Target, a single-stranded DNA-binding protein from Actinomycetes: MSNPFNNGTIVGNAAREPKIFEHANGGATVKLNVYARNTFKNKSTGKVESEIVELTGYVADAKNLGVFGCIGAGDRVAVSYSLKTDNYTDKDGNKHYPLVARIDTVQLIDSKKESEARAARRENSADNAAANDSEEVPF

Starting binder, a nanobody: QVQLVESGGGLVQPGGSLRLSCAASRSLFDFFMVGWYRQAPGKERESVASHAKYFDPAYADSVKGRFTISRDNAKNTVYLQMNSLKPEDTAVYYCTTADDDDGTLSWGQGTQVTVSS

Predicted starting complex, target first:
Amino acid sequence: MSNPFNNGTIVGNAAREPKIFEHANGGATVKLNVYARNTFKNKSTGKVESEIVELTGYVADAKNLGVFGCIGAGDRVAVSYSLKTDNYTDKDGNKHYPLVARIDTVQLIDSKKESEARAARRENSADNAAANDSEEVPF
Amino acid sequence: QVQLVESGGGLVQPGGSLRLSCAASRSLFDFFMVGWYRQAPGKERESVASHAKYFDPAYADSVKGRFTISRDNAKNTVYLQMNSLKPEDTAVYYCTTADDDDGTLSWGQGTQVTVSS
């Protein structure tokens, strides 16, 4: 259930499969990077550029990733998130107030067949590695 | 490219305590997660304690309540306080870090803990 006082949505393309950080209790943190396109062209390049947004999620069982296990590079995703802060003081005494996008839910917009077809094309083509100046996977 | 050096291992009697230290060559703020693994003779490595950014420390069931992971960010040092030690805790203990940007795991050389009469 999203928090009506602290929520946001981002729709975009996954930069890669999610990174999984297994905890000692058997759960895992999931990091997902999403390219979200701007609504305007960059006047210097003539291209619509993307912003990359890192979101952090959690699964209770690292051996059962659910939807996160189905996400590959270039897949279209919709992510509901909350903004959190993780304040800390560094070794020099400077205070930091980073914002973290914490995943509440994620949906894979592409069908499983579409995601698998994209992955198969990527494996069969050296040309994918050279194709895109804003990410390694075209979309 | 972080170097991790563990210390504080040794021989201890059942019921005793040890505190392991792990000195990192870089700021601990560079890492998403720090942790401790152990490997007993003839067994697979297992995670015993971990501490990820934004989360409370996590522990394997076999050590919960007895082991405590902590850190001193000013000294770039991770600790494992091990209390109420049992013979089954005998293992080589490894400090680990996961890089905040790419998730690359780094491992120390390990320190031997032996729990025996």

The site lies mostly on target strands, including K19 to H23, T29, K31, Y58, Y88 to D90, V100 and R102, with loop residues such as A24, N25 and D86. Numbering is sequential along each chain, with no antibody scheme. All structures and binding effects here are predictions, not measurements. Each step modifies the incumbent, the best design so far.

## Step 1: D102G

Binder D102, in CDR3, only grazes target K19. Predicted binding is essentially unchanged, so the starting design stays. Glycine grazes target K19 and F21, and the acidic side chain seems to contribute little.

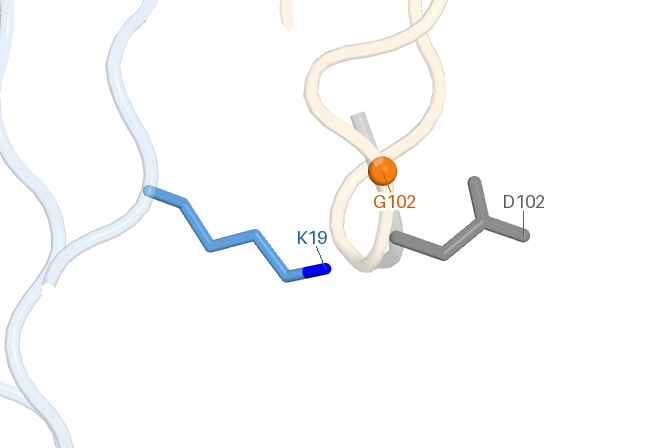
D102G near target K19, with the old side chain gray, the new one orange and target residues blue. The close-ups each come from a single predicted structure, whose polar contacts are dashed; the discussion ignores those that don't recur across predictions.

## Step 2: F29L

In CDR1, F29 packs against target Y88, T89 and D90. The substitution brings a predicted loss and is dropped. Leucine no longer reaches target T89, probably covering this strand less fully than a broad ring.

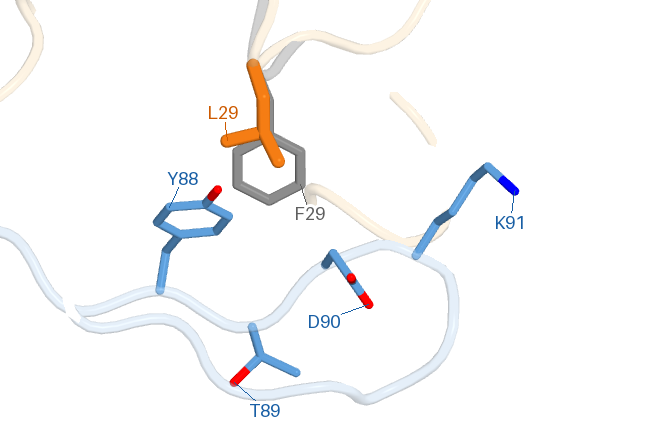
F29L beside target Y88, T89 and D90.

## Step 3: A52P, D99S

CDR2's A52 lightly touches target H23 and T29, while CDR3's D99 brushes target F21. The variant is expected to be a much weaker binder and is discarded. No reliable pose emerges. Such faint contacts do not explain this, though either substitution might distort its loop.

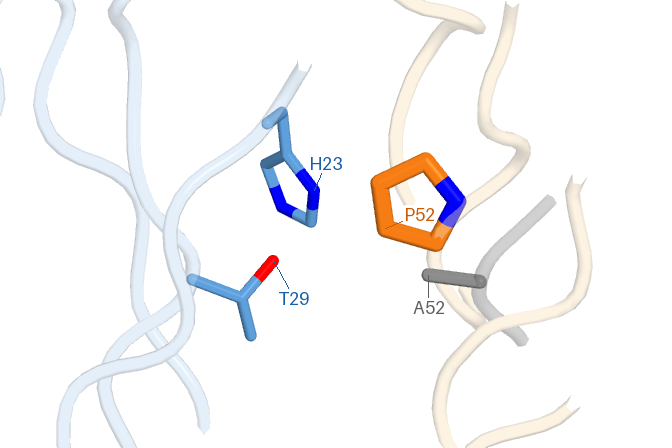
A52P near target H23 and T29.

## Step 4: F32I, Y54K, Y59N

CDR1's F32 rests on target F21, T29 and K31. In CDR2, Y54 lies against target D86 and V100, and Y59 skims target A24 and N25. A large predicted loss rules the variant out. Its placement is uncertain, and with three aromatic rings removed together, none can be singled out.

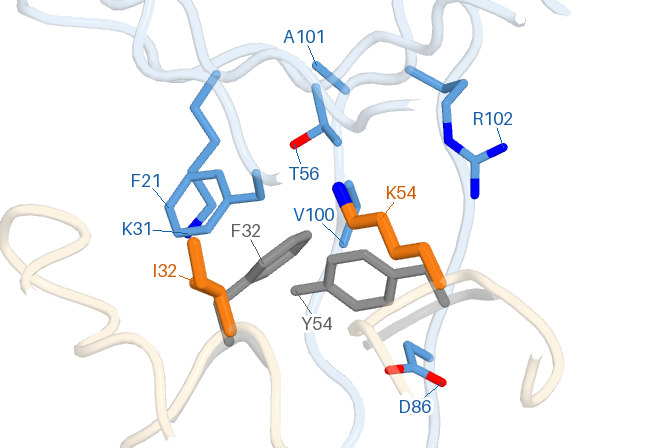
Overlay of F32I and Y54K with target F21, K31, D86 and V100.

## Step 5: G103P

G103, in CDR3, has only marginal contact with target F21. The variant is predicted to bind more tightly and becomes the incumbent. Proline packs along target K19, I20 and F21. Its ring likely adds contact surface while restraining a backbone that glycine leaves flexible.

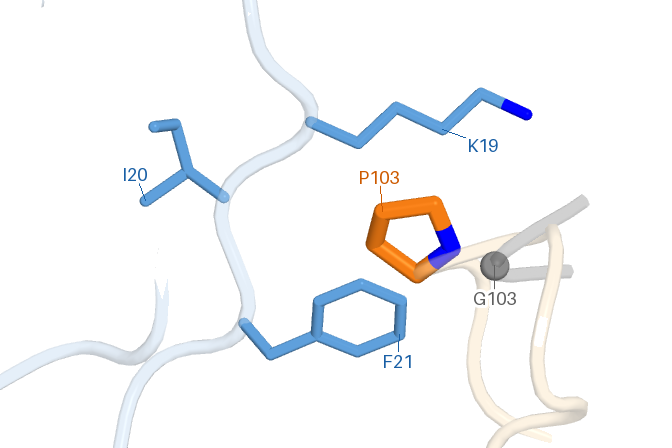
G103P beside target K19, I20 and F21.

## Step 6: K53R, Y54Q

In CDR2, K53 just reaches target D86, and Y54 packs on target D86 and V100. The pair is predicted to stabilize the complex, and both are carried forward. R53 packs against target D86 and forms a salt bridge with it, while Q54 preserves the tyrosine's contacts. Arginine's broad charged group plausibly suits the carboxylate, although this step cannot divide the credit.

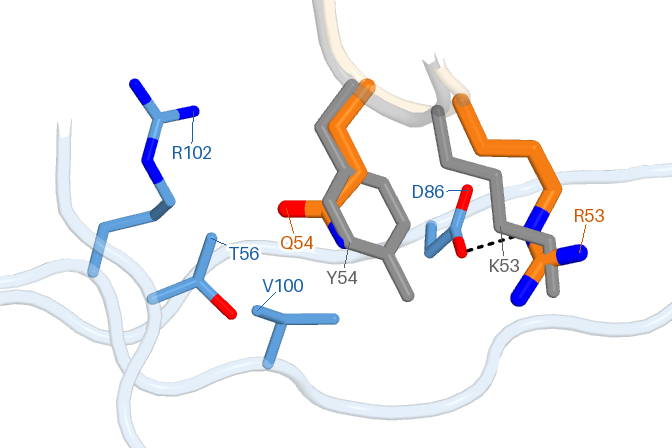
K53R and Y54Q with target D86, V100 and R102.

## Step 7: F55N, A58I, D101N

CDR2's F55 nestles among target H23, T29, T56, Y58 and R102, and binder A58 meets target N25. CDR3's D101 makes a backbone hydrogen bond to target K19. The variant is predicted to bind far more weakly and is set aside. It has no dependable pose. Losing the well-surrounded ring is a plausible cause, but the other substitutions may matter too.

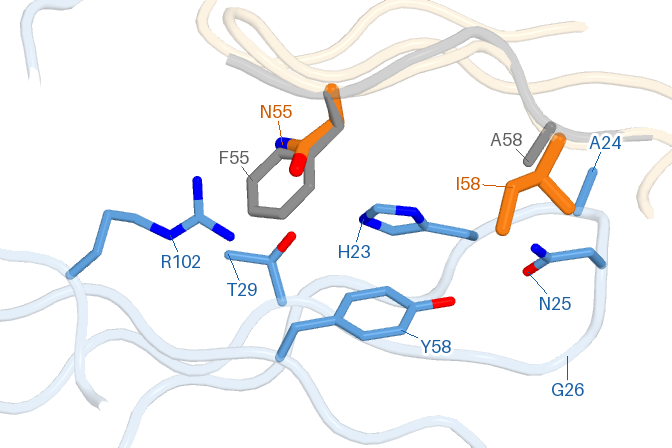
Overlay of F55N and A58I with target H23, N25, Y58 and R102.

## Step 8: P103I

Binder P103 lies along target K19, I20 and F21. Isoleucine produces a large predicted loss, so proline stays. I103 misses target I20. Elsewhere, binder M33 loses target E22 and H23, and binder D100 loses its backbone hydrogen bond to target K31. These wider effects suggest that proline shapes the loop in a way hydrophobic bulk cannot.

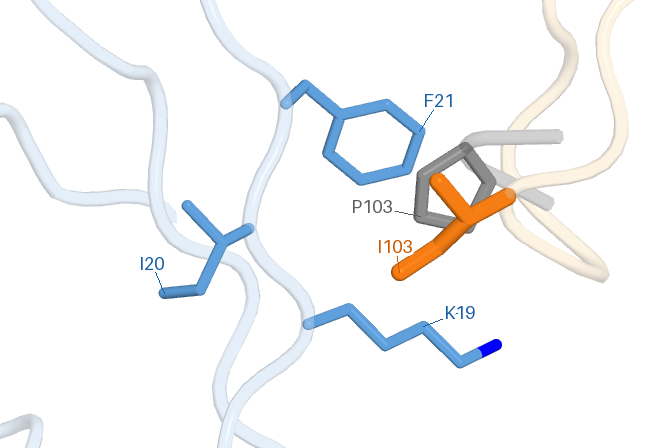
P103I beside target K19, I20 and F21.

## Step 9: F29Q, D101N, P103L

Binder F29 covers target Y88 to D90, D101 hydrogen-bonds to target K19, and P103 spans target K19 to F21. Together the substitutions are predicted to destabilize the complex severely, and none is kept. Q29 retains only target Y88, N101 makes no lasting contact, and L103 lies on target K19 and K31. Binder M33 and Q54 also lose packing, so the damage appears widely spread.

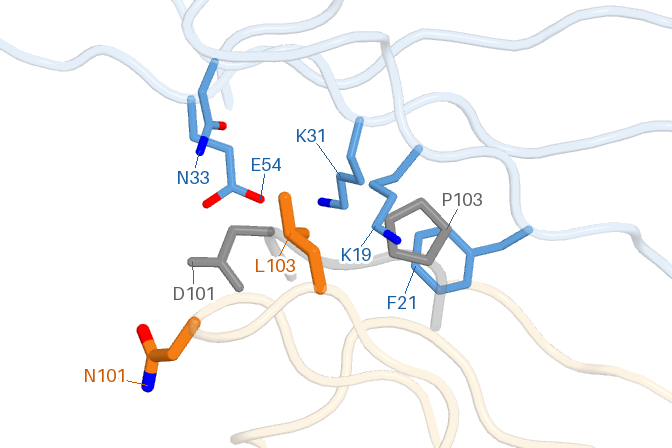
Overlay of P103L and D101N with target K19, F21 and K31.

## Step 10: F29L, D102L

Binder F29 sits on target Y88, T89 and D90, while D102 now brushes target F21. This variant is expected to be a weaker binder, and the incumbent stands. L29 again gives up target T89, and L102 remains peripheral. Step 2 suggests that F29L could account for the loss.

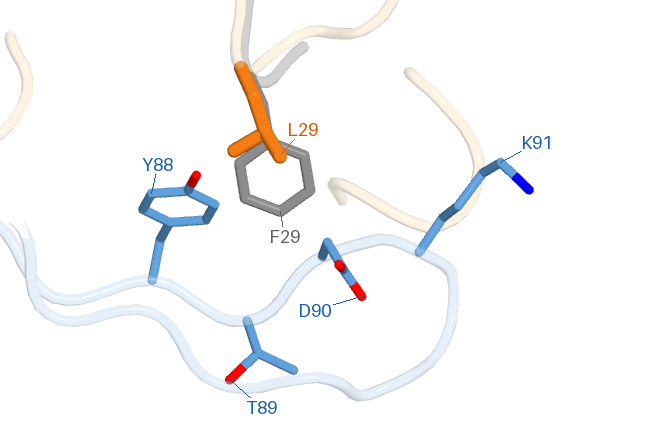
F29L with target Y88, T89 and D90.

## Step 11: F32L, D101P

Binder F32 contacts target F21, T29 and K31, and the backbone of D101 bonds to target K19. The predicted loss is large, and both substitutions are dropped. No trustworthy pose is found. Leucine lacks a flat ring, and proline restricts the backbone and removes its amide hydrogen, so either could be responsible.

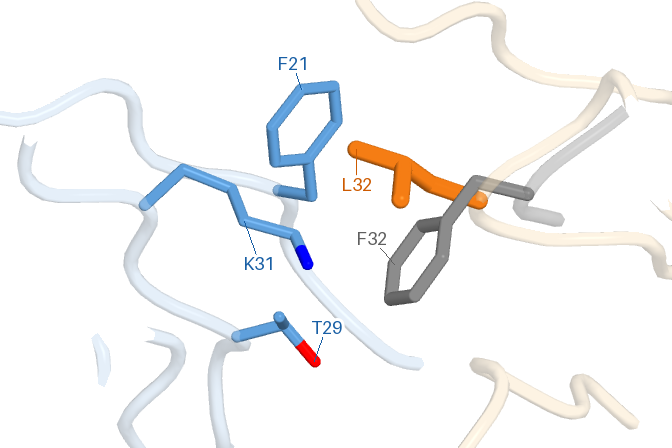
F32L with target F21, T29 and K31.

## Step 12: S27D, D99E, D100Q

CDR1's S27 has no stable target contact. In CDR3, D99 grazes target F21, and D100 makes a salt bridge and a backbone hydrogen bond with target K31. The result is a predicted gain, and all three join the incumbent.

D27 packs on target K91, though near the like-charged target D90. E99 stays peripheral, and Q100 keeps the hydrogen bond without the salt bridge. Binder R53 gains packing on target Y88, and framework N73 bonds to the backbone of target T89, while binder M33 loses target E22. Closer engagement of the target's Y88 to K91 stretch may outweigh the costs, but no substitution is isolated.

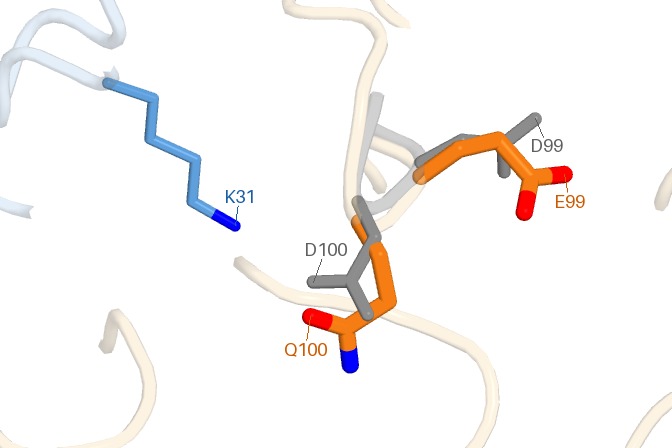
D100Q and D99E near target K31.

## Step 13: F29E, Q54K, F55M

Binder F29 now packs on target Y88 and H96, with a backbone hydrogen bond to that tyrosine. Q54 meets target D86 and V100, and F55 occupies the patch around target H23 and Y58. A much weaker binder is expected, and the incumbent remains. The pose is unresolved. Removing two well-packed rings may be the cause, though the lysine could contribute.

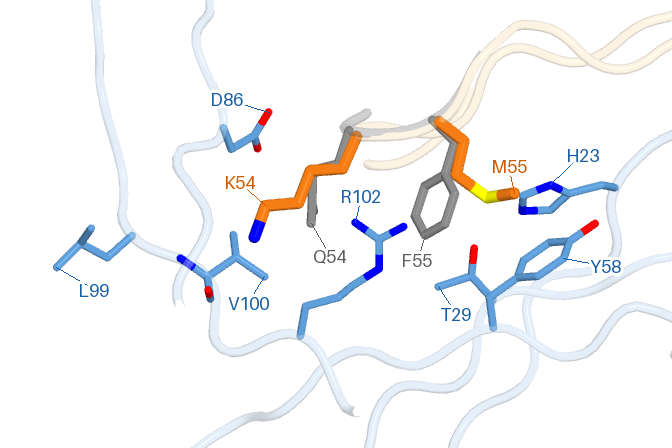
Overlay of F55M and Q54K with target H23, Y58, D86 and V100.

## Step 14: R53K, Y59I

Binder R53 packs on target D86 and Y88 and pairs with the aspartate's charge, while Y59 skims target A24 and N25. The variant is predicted to bind more weakly and is not retained. K53 hardly reaches target D86, although binder Q54 gains a backbone hydrogen bond there. I59 skims the same residues as tyrosine. Positive charge alone seems insufficient at 53, with the caveat that Y59I may share the blame.

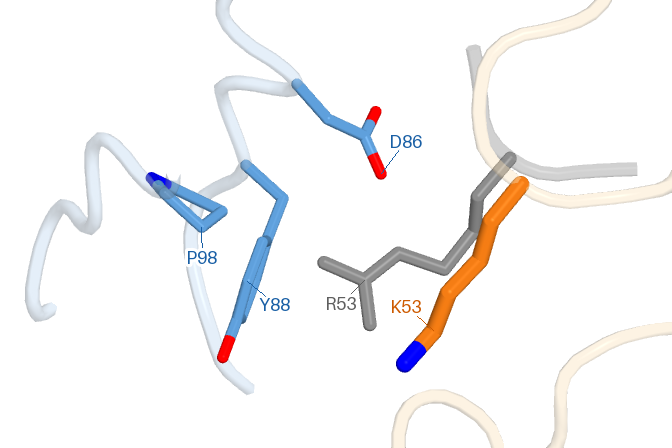
R53K beside target D86 and Y88.

## Step 15: R53N

Here the arginine bridging to target D86 and packing on target Y88 is replaced alone. This is predicted to destabilize the complex greatly, so R53 stays. The short, neutral asparagine only brushes target D86, the binder shifts, and its D101 loses the hydrogen bond to target K19. Arginine probably helps anchor the whole orientation.

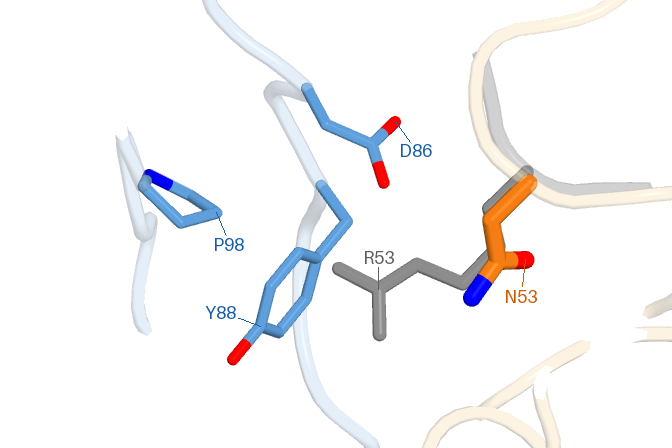
R53N beside target D86 and Y88.

## Step 16: D27Q, M33L

In CDR1, D27 lies against target K91 near target D90, and M33 packs on target F21 and H23. There is no clear predicted gain or loss, and the incumbent holds. Q27 removes the charge repulsion but scarcely meets target K91. L33 keeps only target F21, while binder A52 picks up target H23. These changes may offset one another.

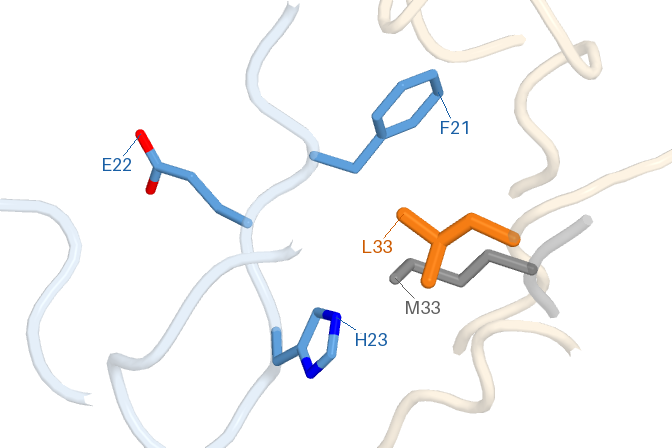
M33L with target F21, E22 and H23.

## Step 17: F32H, D101V

Binder F32 packs on target F21, T29 and K31, and D101 bonds through its backbone to target K19. The variant is predicted to bind about as tightly and is not adopted. H32 preserves the packing and adds a hydrogen bond to target T29, while V101 keeps the backbone bond. Binder F29, M33 and A52 adjust their contacts. Another flat ring appears acceptable at 32, and 101 seems not to need its charge.

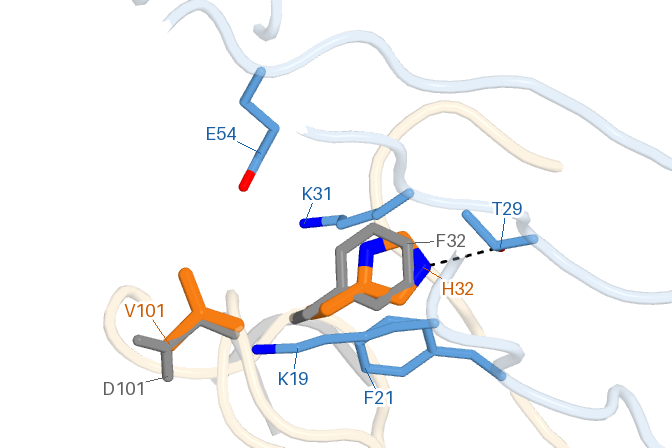
F32H and D101V with target K19, F21, T29 and K31.

## What this target wants

The best design comes from step 12 and carries S27D, K53R, Y54Q, D99E, D100Q and G103P. It is predicted to bind far more tightly than the start, with a confidently modelled interface.

Final sequence: QVQLVESGGGLVQPGGSLRLSCAASRDLFDFFMVGWYRQAPGKERESVASHARQFDPAYADSVKGRFTISRDNAKNTVYLQMNSLKPEDTAVYYCTTAEQDDPTLSWGQGTQVTVSS

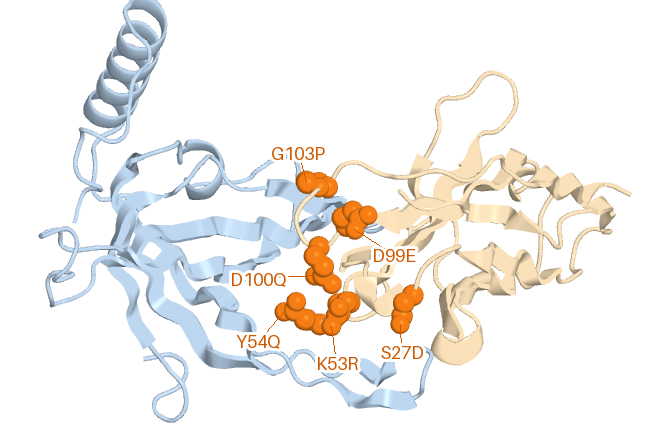
The final complex, with the target pale blue, the binder pale orange and side chains that differ from the start as orange spheres.

The predictions most clearly favor three binder residues: arginine at 53 against target D86 and Y88, proline at 103 along target K19 to F21, and phenylalanine at 29 on target Y88. They also support a flat ring at 32 over target F21, T29 and K31, and phenylalanine at 55 among target H23, Y58 and R102, though both positions change only alongside others.

At binder positions 100 and 101, backbone hydrogen bonds to target K31 and K19 appear to matter more than negative charge. Position 54 accommodates glutamine, and 102 tolerates glycine. The predictions argue against shortening the side chain at 53, exchanging P103 for a branched hydrophobic residue, or trading the rings at 29, 32 and 55 for nonaromatic side chains.